Nanobody design against a Bacteroidota ferredoxin

This site, on a ferredoxin from unclassified Bacteroidota, poses a problem of mixed chemistry. Much of it is loop, where cysteines, glycines and hydrophobic side chains lie close to charged ones, so a binder must cover nonpolar surface without stranding polar groups. No experimental measurements were used, and all structures and binding effects are computational predictions.

Target sequence: MVRIIFQRAKCIGCGSCVEVAPDRWKMNNLDGKSILIDAKGKKGFFTIELTDDEYQENKEAESICPMHIIRVEKY

Starting nanobody: QVKLEESGGGSVQAGGSLRLSCAASGHLTSFSVMGWFRQVPGKEREGVARISSVNSITWYADSVRDRFTISQDNAKNTVYLQMNSLKLEDTAIYYCTLVEVIDPETGDYEEVWGQGTQVTVSS

The two are predicted to dock like this:
């Protein structure tokens, strides 16, 4: 199982995560920040739990994010 | 301390083209995202296009994709927005924006806005 944790408030809108993981990330037209698709938001963090199929793409998104606000964990 | 100078706005007939420019001056760090938002008075502003200085990754709003092109000239710290096939709904005030990373470990960044330039598309 994979958990993705995203602190959206600190996103600067560079689009790197959408480039490497377009099936899980998209841009919000209104504020220019990334959306973690289907994630649940609580206290400024957006979280989703997935099967291992998306691990590698989202691990790339974690590493390429310049703000280091994406965390991808296996559990 | 960073300032943005916008130019290139104006009036054009539908189907026409305009090119916006935004020059950043002052002390810039190595990582920034530049681009445009637009706002019709009385409505929420919306993102139009952005470009990252690090890897030149671009993003476009769906409403302008394939019609607008953002590019950068890093030697001049300038970004350009080429707006083609303009429509009445593109009429807005266009604001250049710059987001500059201050501290990636704390996630601190600074956001700077230009003065805005009017783009008016008429039939």
């Amino acid at each position: 199982m994979v958990r993705i944790i995203f602190q959206r408030a600190k996103c600067i809108g560079c689009g790197s995560c959408v480039e490497v993981a377009p099936d899980r990330w998209k841009m919000n037209n209104l504020d220019g920040k990334s959306i973690l698709i289907d994630a649940k938001g609580k206290k400024g963090f957006f979280t989703i739990e997935l099967t291992d199929d998306e691990y590698q793409e989202n691990k790339e998104a974690e590493s390429i994010c310049p703000m280091h606000i994406i965390r991808v964990e296996k559990y | 301390q960073v300032k943005l100078e916008e130019s290139g706005g104006g009036s054009v007939q539908a189907g026409g083209s305009l090119r916006l420019s935004c020059a950043a001056s002052g002390h810039l760090t190595s990582f920034s995202v530049m681009g445009w938002f637009r706002q019709v008075p009385g409505k929420e502003r919306e993102g139009v296009a952005r470009i990252s200085s690090v890897n030149s990754i671009t993003w476009y709003a769906d409403s302008v994709r394939d019609r607008f092109t953002i590019s950068q000239d890093n030697a001049k710290n300038t970004v350009y927005l080429q707006m083609n096939s303009l429509k009445l709904e593109d009429t807005a005030i266009y604001y250049c924006t710059l987001v500059e990373v201050i501290d990636p470990e704390t996630g601190d960044y600074e956001e700077v806005w230009g003065q805005g330039t009017q783009v008016t598309v008429s039939s």

Numbering is sequential along each chain, not by an antibody scheme. All changes were in the binder, and each variant was compared with the working design, the best so far. The starting nanobody could not be placed on the target with confidence.

Variant 1. Asn55→His changed a CDR2 residue with no assignable contacts. It was predicted to be harmless but brought no gain. The binding position remained uncertain, and Asn55 stayed.

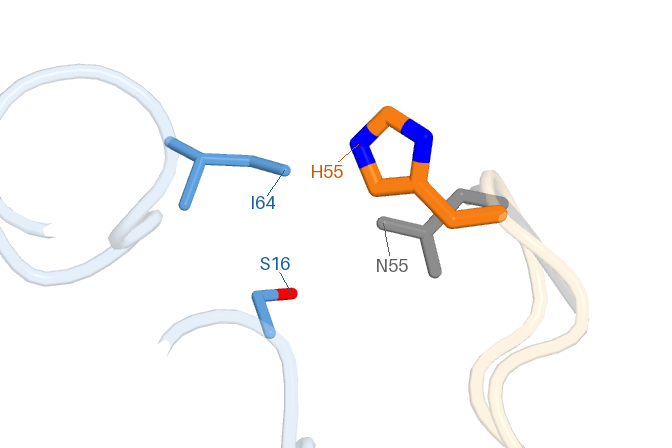
Asn55→His with target Ser16 and Ile64; in close-ups the old side chain is gray, the new one orange and target residues blue. Dashes in these pictures mark polar contacts in a single prediction; the description keeps to bonds found in a majority of the models.

Variant 2. Ser52→Phe altered another CDR2 residue whose partners were unknown. The modelled interaction got stronger, and this became the working design. The complex now had a defined arrangement, with the ring against target Cys14 and Pro66, a nonpolar patch that a small hydroxyl side chain would probably cover poorly.

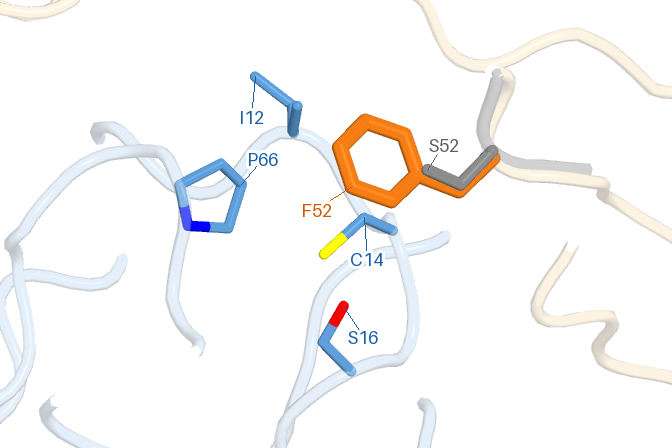
Ser52→Phe with target Ile12, Cys14, Ser16 and Pro66.

Variant 3. Phe31→Met replaced a CDR1 ring resting on target Pro66. It was predicted to be helpful and was kept. Methionine held the same contact, while binder Asn55 gained a hydrogen bond to target Ser16. A flexible chain may have let the neighbouring loops settle better.

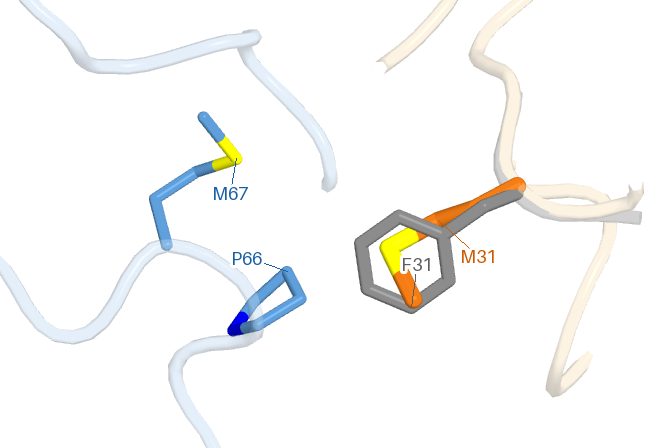
Phe31→Met with target Pro66 and Met67.

Variant 4. Phe52→Ala removed the ring covering target Cys14 and Pro66. The variant was far inferior by the score and was dropped. It could no longer be placed reliably, suggesting that a methyl group was too small to anchor CDR2.

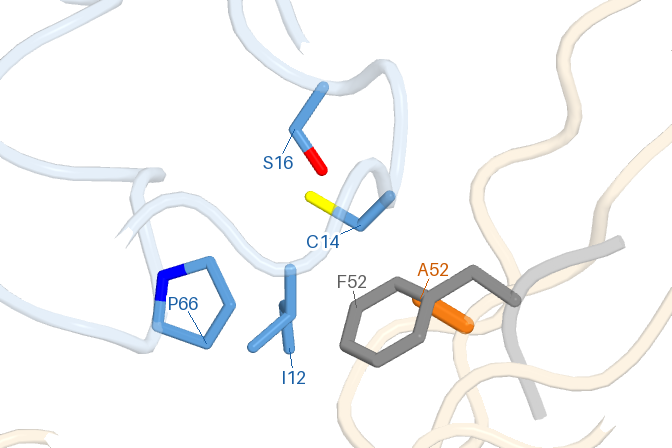
Phe52→Ala with target Ile12, Cys14, Ser16 and Pro66.

Variant 5. Ile57→Phe + Val101→Ile enlarged a CDR2 residue touching target Gly15, Ser16 and Glu19, and a CDR3 residue touching Ile12 and Met67. The modelled interaction got weaker, so neither was kept. Phe57 reached only Glu19, Ile101 added Pro66, and binder Tyr109 lost its hydrogen bond to target Lys33. Either larger side chain could have disturbed the fit.

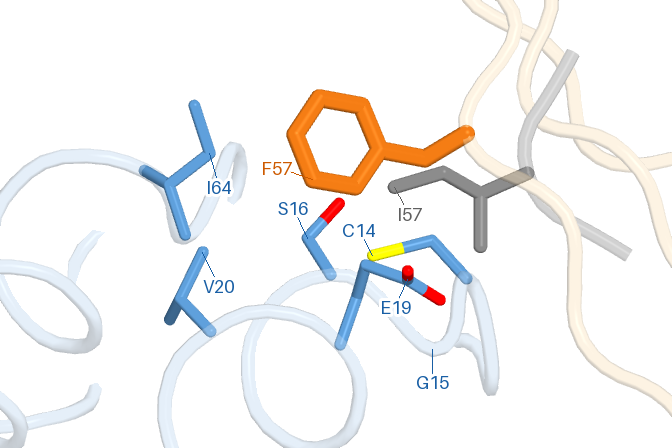
Ile57→Phe with target Cys14, Gly15, Ser16, Glu19, Val20 and Ile64.

Variant 6. Arg50→Phe + Val99→Leu changed a CDR2 arginine grazing target Ile12, Gly13 and Gly32, and a CDR3 valine against Ile12. The pair was predicted to be very harmful and was discarded. No dependable arrangement remained. Crowding near Ile12 was plausible, but neither change could be blamed alone.

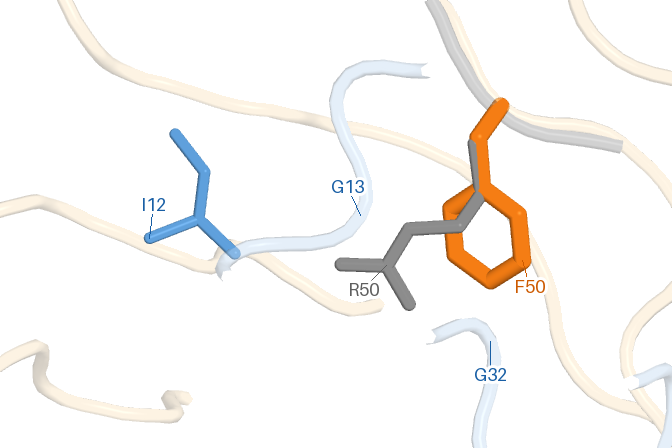
Arg50→Phe, laid onto the earlier design's pose, with target Ile12, Gly13 and Gly32.

Variant 7. Val33→Phe put a ring where CDR1 met target Ile12, Gly13 and Cys14. The modelled interaction became much weaker, and valine stayed. The binder's placement turned uncertain, probably because this close approach to the target backbone left no room for a ring.

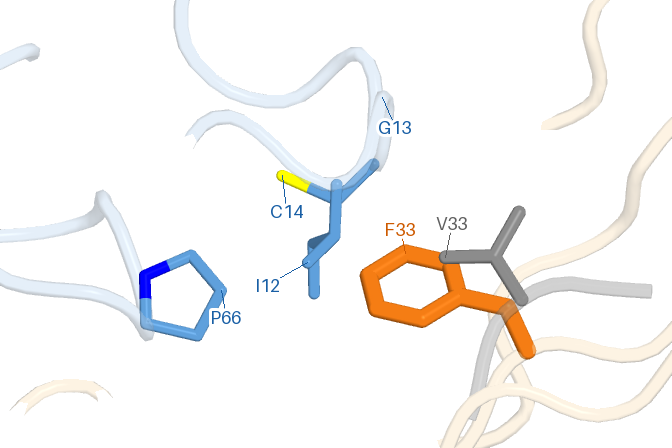
Val33→Phe with target Ile12, Gly13, Cys14 and Pro66.

Variant 8. Tyr109→Asp replaced a CDR3 residue that lay against target Lys10 and Ile12 and hydrogen-bonded to Lys33. It was far inferior by the score and was rejected. No reliable complex emerged. Although an acid might seem suited to two lysines, aspartate probably lacked both the reach and the nonpolar face of tyrosine.

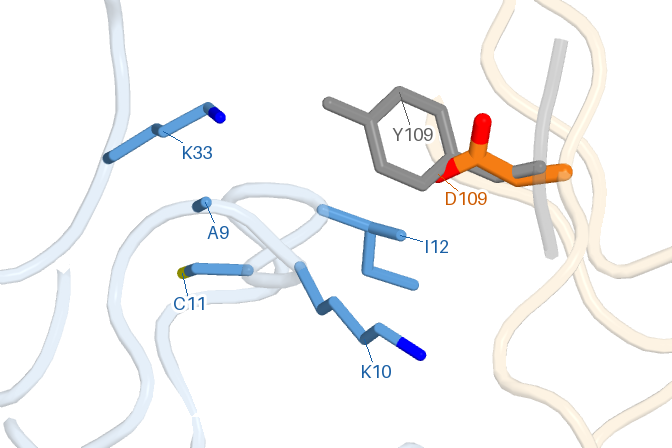
Tyr109→Asp with target Ala9, Lys10, Cys11, Ile12 and Lys33.

Variant 9. Glu100→Gln + Gly107→Pro changed two CDR3 residues, the first without a lasting target contact and the second just brushing Lys10 and Met67. Together they were predicted to be helpful, and both were carried forward. Gln100 still had no regular partner, whereas Pro107 lay against target Lys10 and Ile69, its backbone hydrogen-bonding to Lys10. Binder Pro104 gained contact with Met67 and His68, and Glu105 a hydrogen bond to His68; the Asn55–Ser16 bond and Val101–Ile12 contact were lost. Proline may have stiffened the loop favorably, though removing a charge could also have contributed.

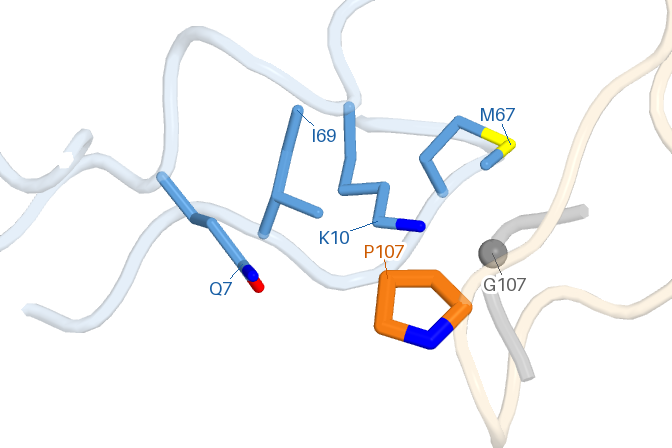
Gly107→Pro with target Gln7, Lys10, Met67 and Ile69.

Variant 10. Phe52→Ser + Pro107→Gly restored two starting residues, replacing the ring on target Cys14 and Pro66 and the proline on Lys10 and Ile69. The modelled interaction got much weaker, and the working design stood. Ser52 touched only Cys14, Gly107 hardly met Lys10 and Met67, and binder Pro104 and Glu105 lost their contacts. Hydrogen bonds from Asn55 to target Ser16 and from the Thr106 backbone to Lys10 apparently could not offset losses in two loops.

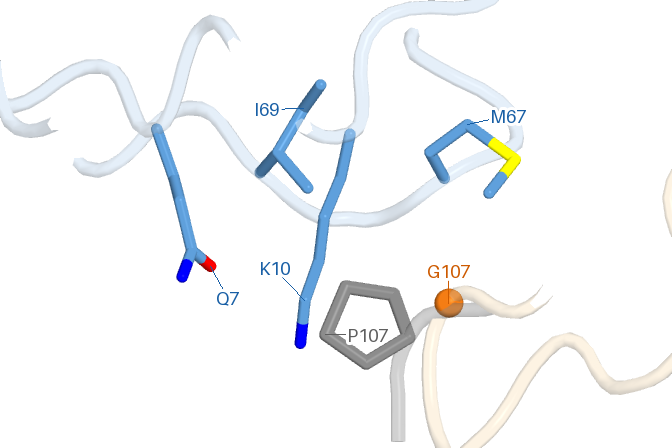
Pro107→Gly with target Gln7, Lys10, Met67 and Ile69.

Variant 11. Pro107→Ser changed only the proline beside target Lys10 and Ile69. It was predicted to be harmful and was not kept. Serine touched Lys10 and hydrogen-bonded to the Met67 backbone, but the Ile69 contact, the backbone bond to Lys10 and the contacts of binder Pro104 and Glu105 disappeared. This supported the idea that proline shaped the surrounding loop.

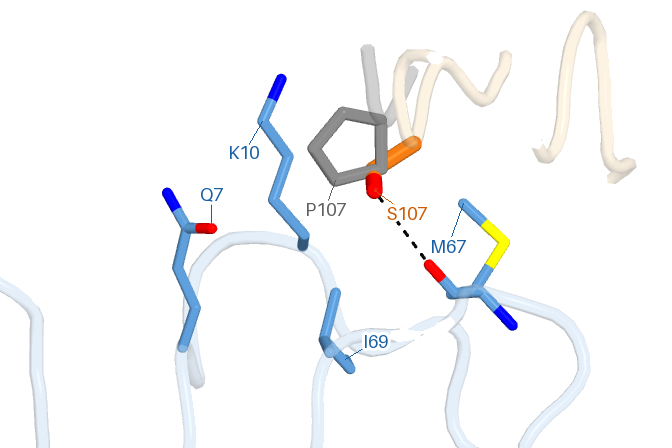
Pro107→Ser with target Gln7, Lys10, Met67 and Ile69.

Variant 12. Phe52→Leu put an aliphatic side chain in place of the ring on target Cys14 and Pro66. The result was far inferior by the score, so phenylalanine remained. Leucine retained only Cys14, and binder Ile57 lost Gly15, although Arg50 gained a hydrogen bond to the target's Gly32 backbone. Hydrophobicity alone seemed insufficient without the span to reach Pro66.

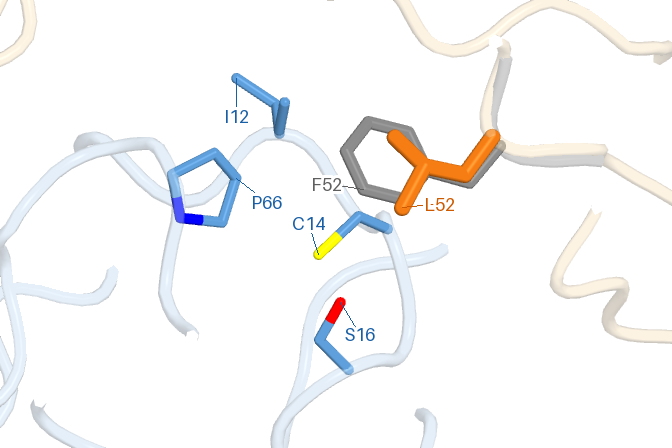
Phe52→Leu with target Ile12, Cys14, Ser16 and Pro66.

Variant 13. Arg50→Thr + Asn55→Gly shortened two CDR2 residues, the arginine now resting on target Met27 and the asparagine grazing Ser16. The modelled interaction was essentially unchanged, and the pair was not adopted. Thr50 only brushed Gly13, and Gly55 made no persistent contact. Neither original side chain appeared indispensable at this stage.

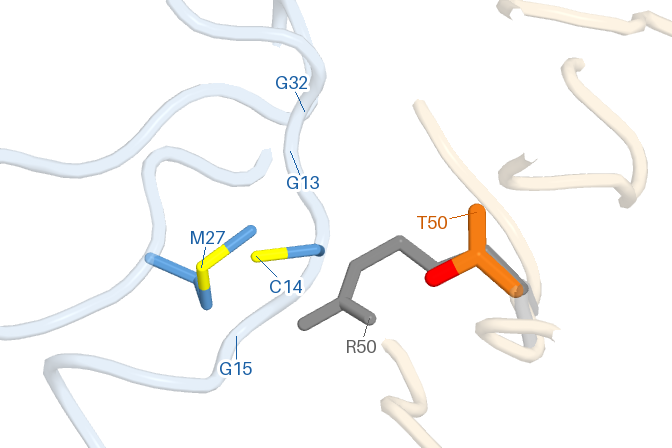
Arg50→Thr with target Gly13, Cys14, Gly15, Met27 and Gly32.

Variant 14. Asp108→Glu lengthened a CDR3 acid in slight contact with target Lys10 and Met67. It was predicted to be harmless, with no advantage, so aspartate stayed. Glutamate only skimmed Met67, consistent with a peripheral position.

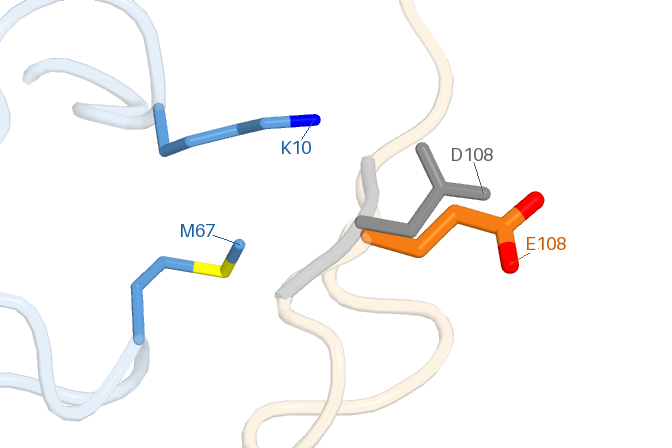
Asp108→Glu with target Lys10 and Met67.

Variant 15. Arg50→Met swapped the arginine on target Met27 for a long, uncharged chain. This was predicted to be very harmful and was discarded. The binder lost its defined placement. Since threonine had been tolerated alongside Gly55, loss of charge alone was an unlikely explanation.

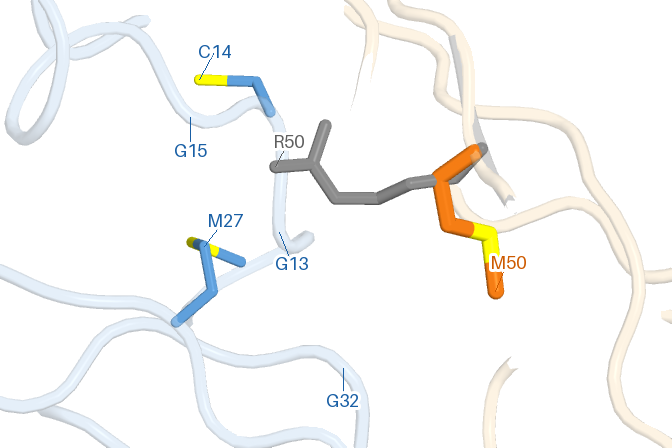
Arg50→Met, laid onto the earlier design's pose, with target Gly13, Cys14, Gly15, Met27 and Gly32.

Variant 16. Arg50→Leu introduced a branched hydrophobe at the same contact with target Met27. The modelled interaction weakened greatly, and arginine remained. Again no trustworthy arrangement emerged. The position may have needed a polar group for nearby target backbone, though the contacts did not establish this.

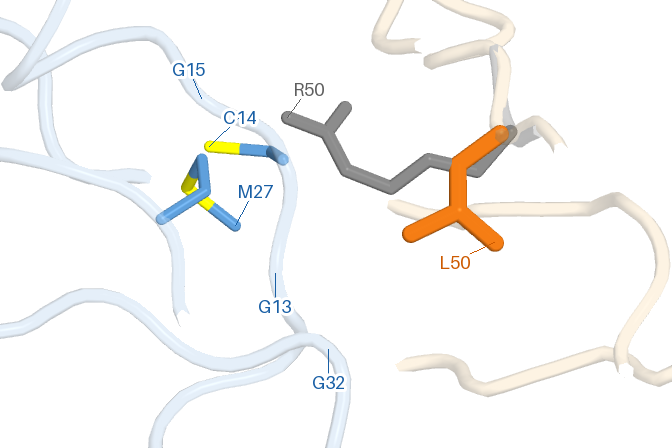
Arg50→Leu, laid onto the earlier design's pose, with target Gly13, Cys14, Gly15, Met27 and Gly32.

Variant 17. Trp59→Ile reduced a CDR2 residue lying against target Met27 and Asn29. It was superior by the score and became the working design. Isoleucine kept Met27, while binder Arg50 gained hydrogen bonds to Asn29 and the Gly32 backbone. Removing the bulky indole probably gave arginine access to these partners.

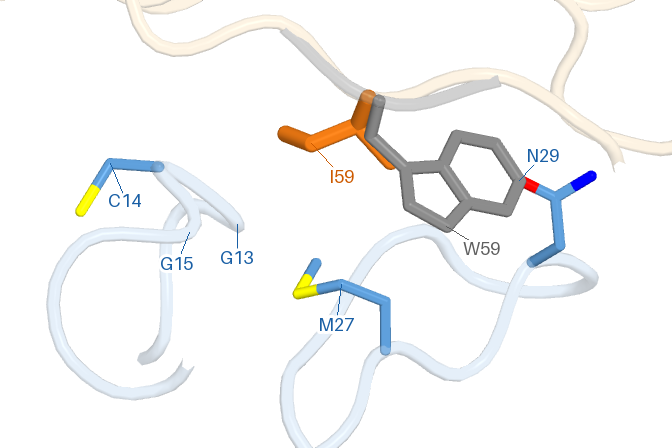
Trp59→Ile with target Gly13, Cys14, Gly15, Met27 and Asn29.

Variant 18. Arg50→Pro replaced the arginine now hydrogen-bonded to target Asn29 and Gly32. It was predicted to be very harmful and was rejected. Proline made neither bond and only grazed Gly13. Binder Ile59 gained target Val18, and Pro107 took up the Met67 contact that Pro104 lost. Besides lacking a hydrogen-bond donor, proline may have distorted the binder's strand.

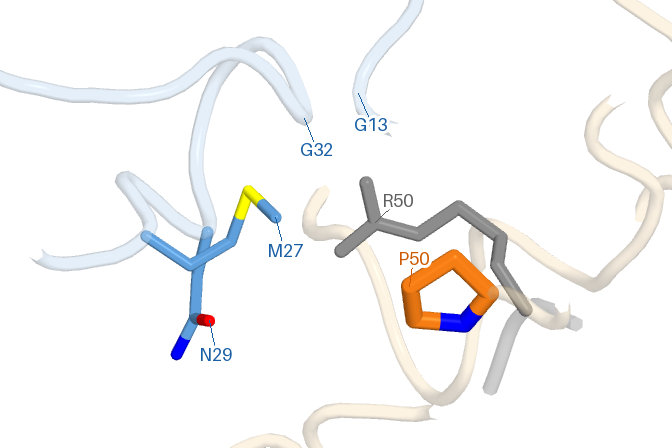
Arg50→Pro with target Gly13, Met27, Asn29 and Gly32.

The best design was variant 17, carrying Phe31→Met + Ser52→Phe + Trp59→Ile + Glu100→Gln + Gly107→Pro. It was far superior to the start by the score, and its interface was predicted with confidence.

Final nanobody: QVKLEESGGGSVQAGGSLRLSCAASGHLTSMSVMGWFRQVPGKEREGVARIFSVNSITIYADSVRDRFTISQDNAKNTVYLQMNSLKLEDTAIYYCTLVQVIDPETPDYEEVWGQGTQVTVSS

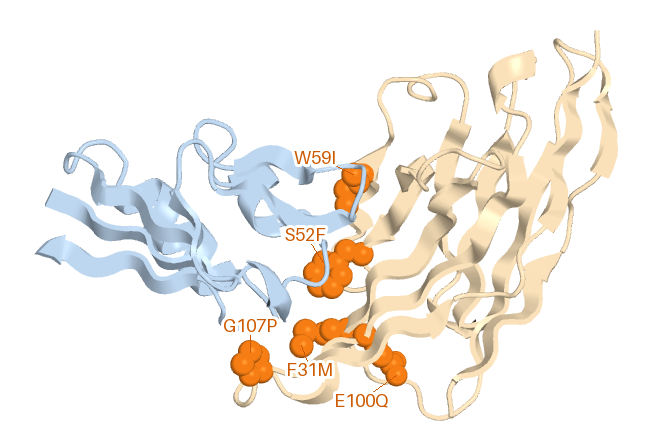
The final complex, with the target pale blue, the binder pale orange and side chains that differ from the start as orange spheres.

The predictions favored close nonpolar coverage of the target's Ile12, Cys14, Pro66 and Met67. Binder Phe52 spanned Cys14 and Pro66, Met31 also covered Pro66, and compact valines at 33, 99 and 101 met Ile12, Cys14 and Met67 between them. In CDR3, the preferred residues were tyrosine at 109, covering target Lys10, Ile12 and Met67 while hydrogen-bonding to Lys33, and proline at 107, which appeared to hold Pro104 and Glu105 against His68.

Around target Asn29 and Gly32, the models favored hydrogen bonding from Arg50, with a modest hydrophobe, Ile59, beside it on Met27. Binder Ile57 covered Gly15, Ser16 and Glu19, while framework Phe37 and Gly47, never varied, met Asp31 and Asn29 respectively. Binder positions 55 and 108 looked tolerant of the changes tried. The predictions argued against smaller side chains at 52, a ring at 33, aspartate at 109, serine at 107, and nonpolar residues or proline at 50. Enlarging 57 and 101 together was also disfavored.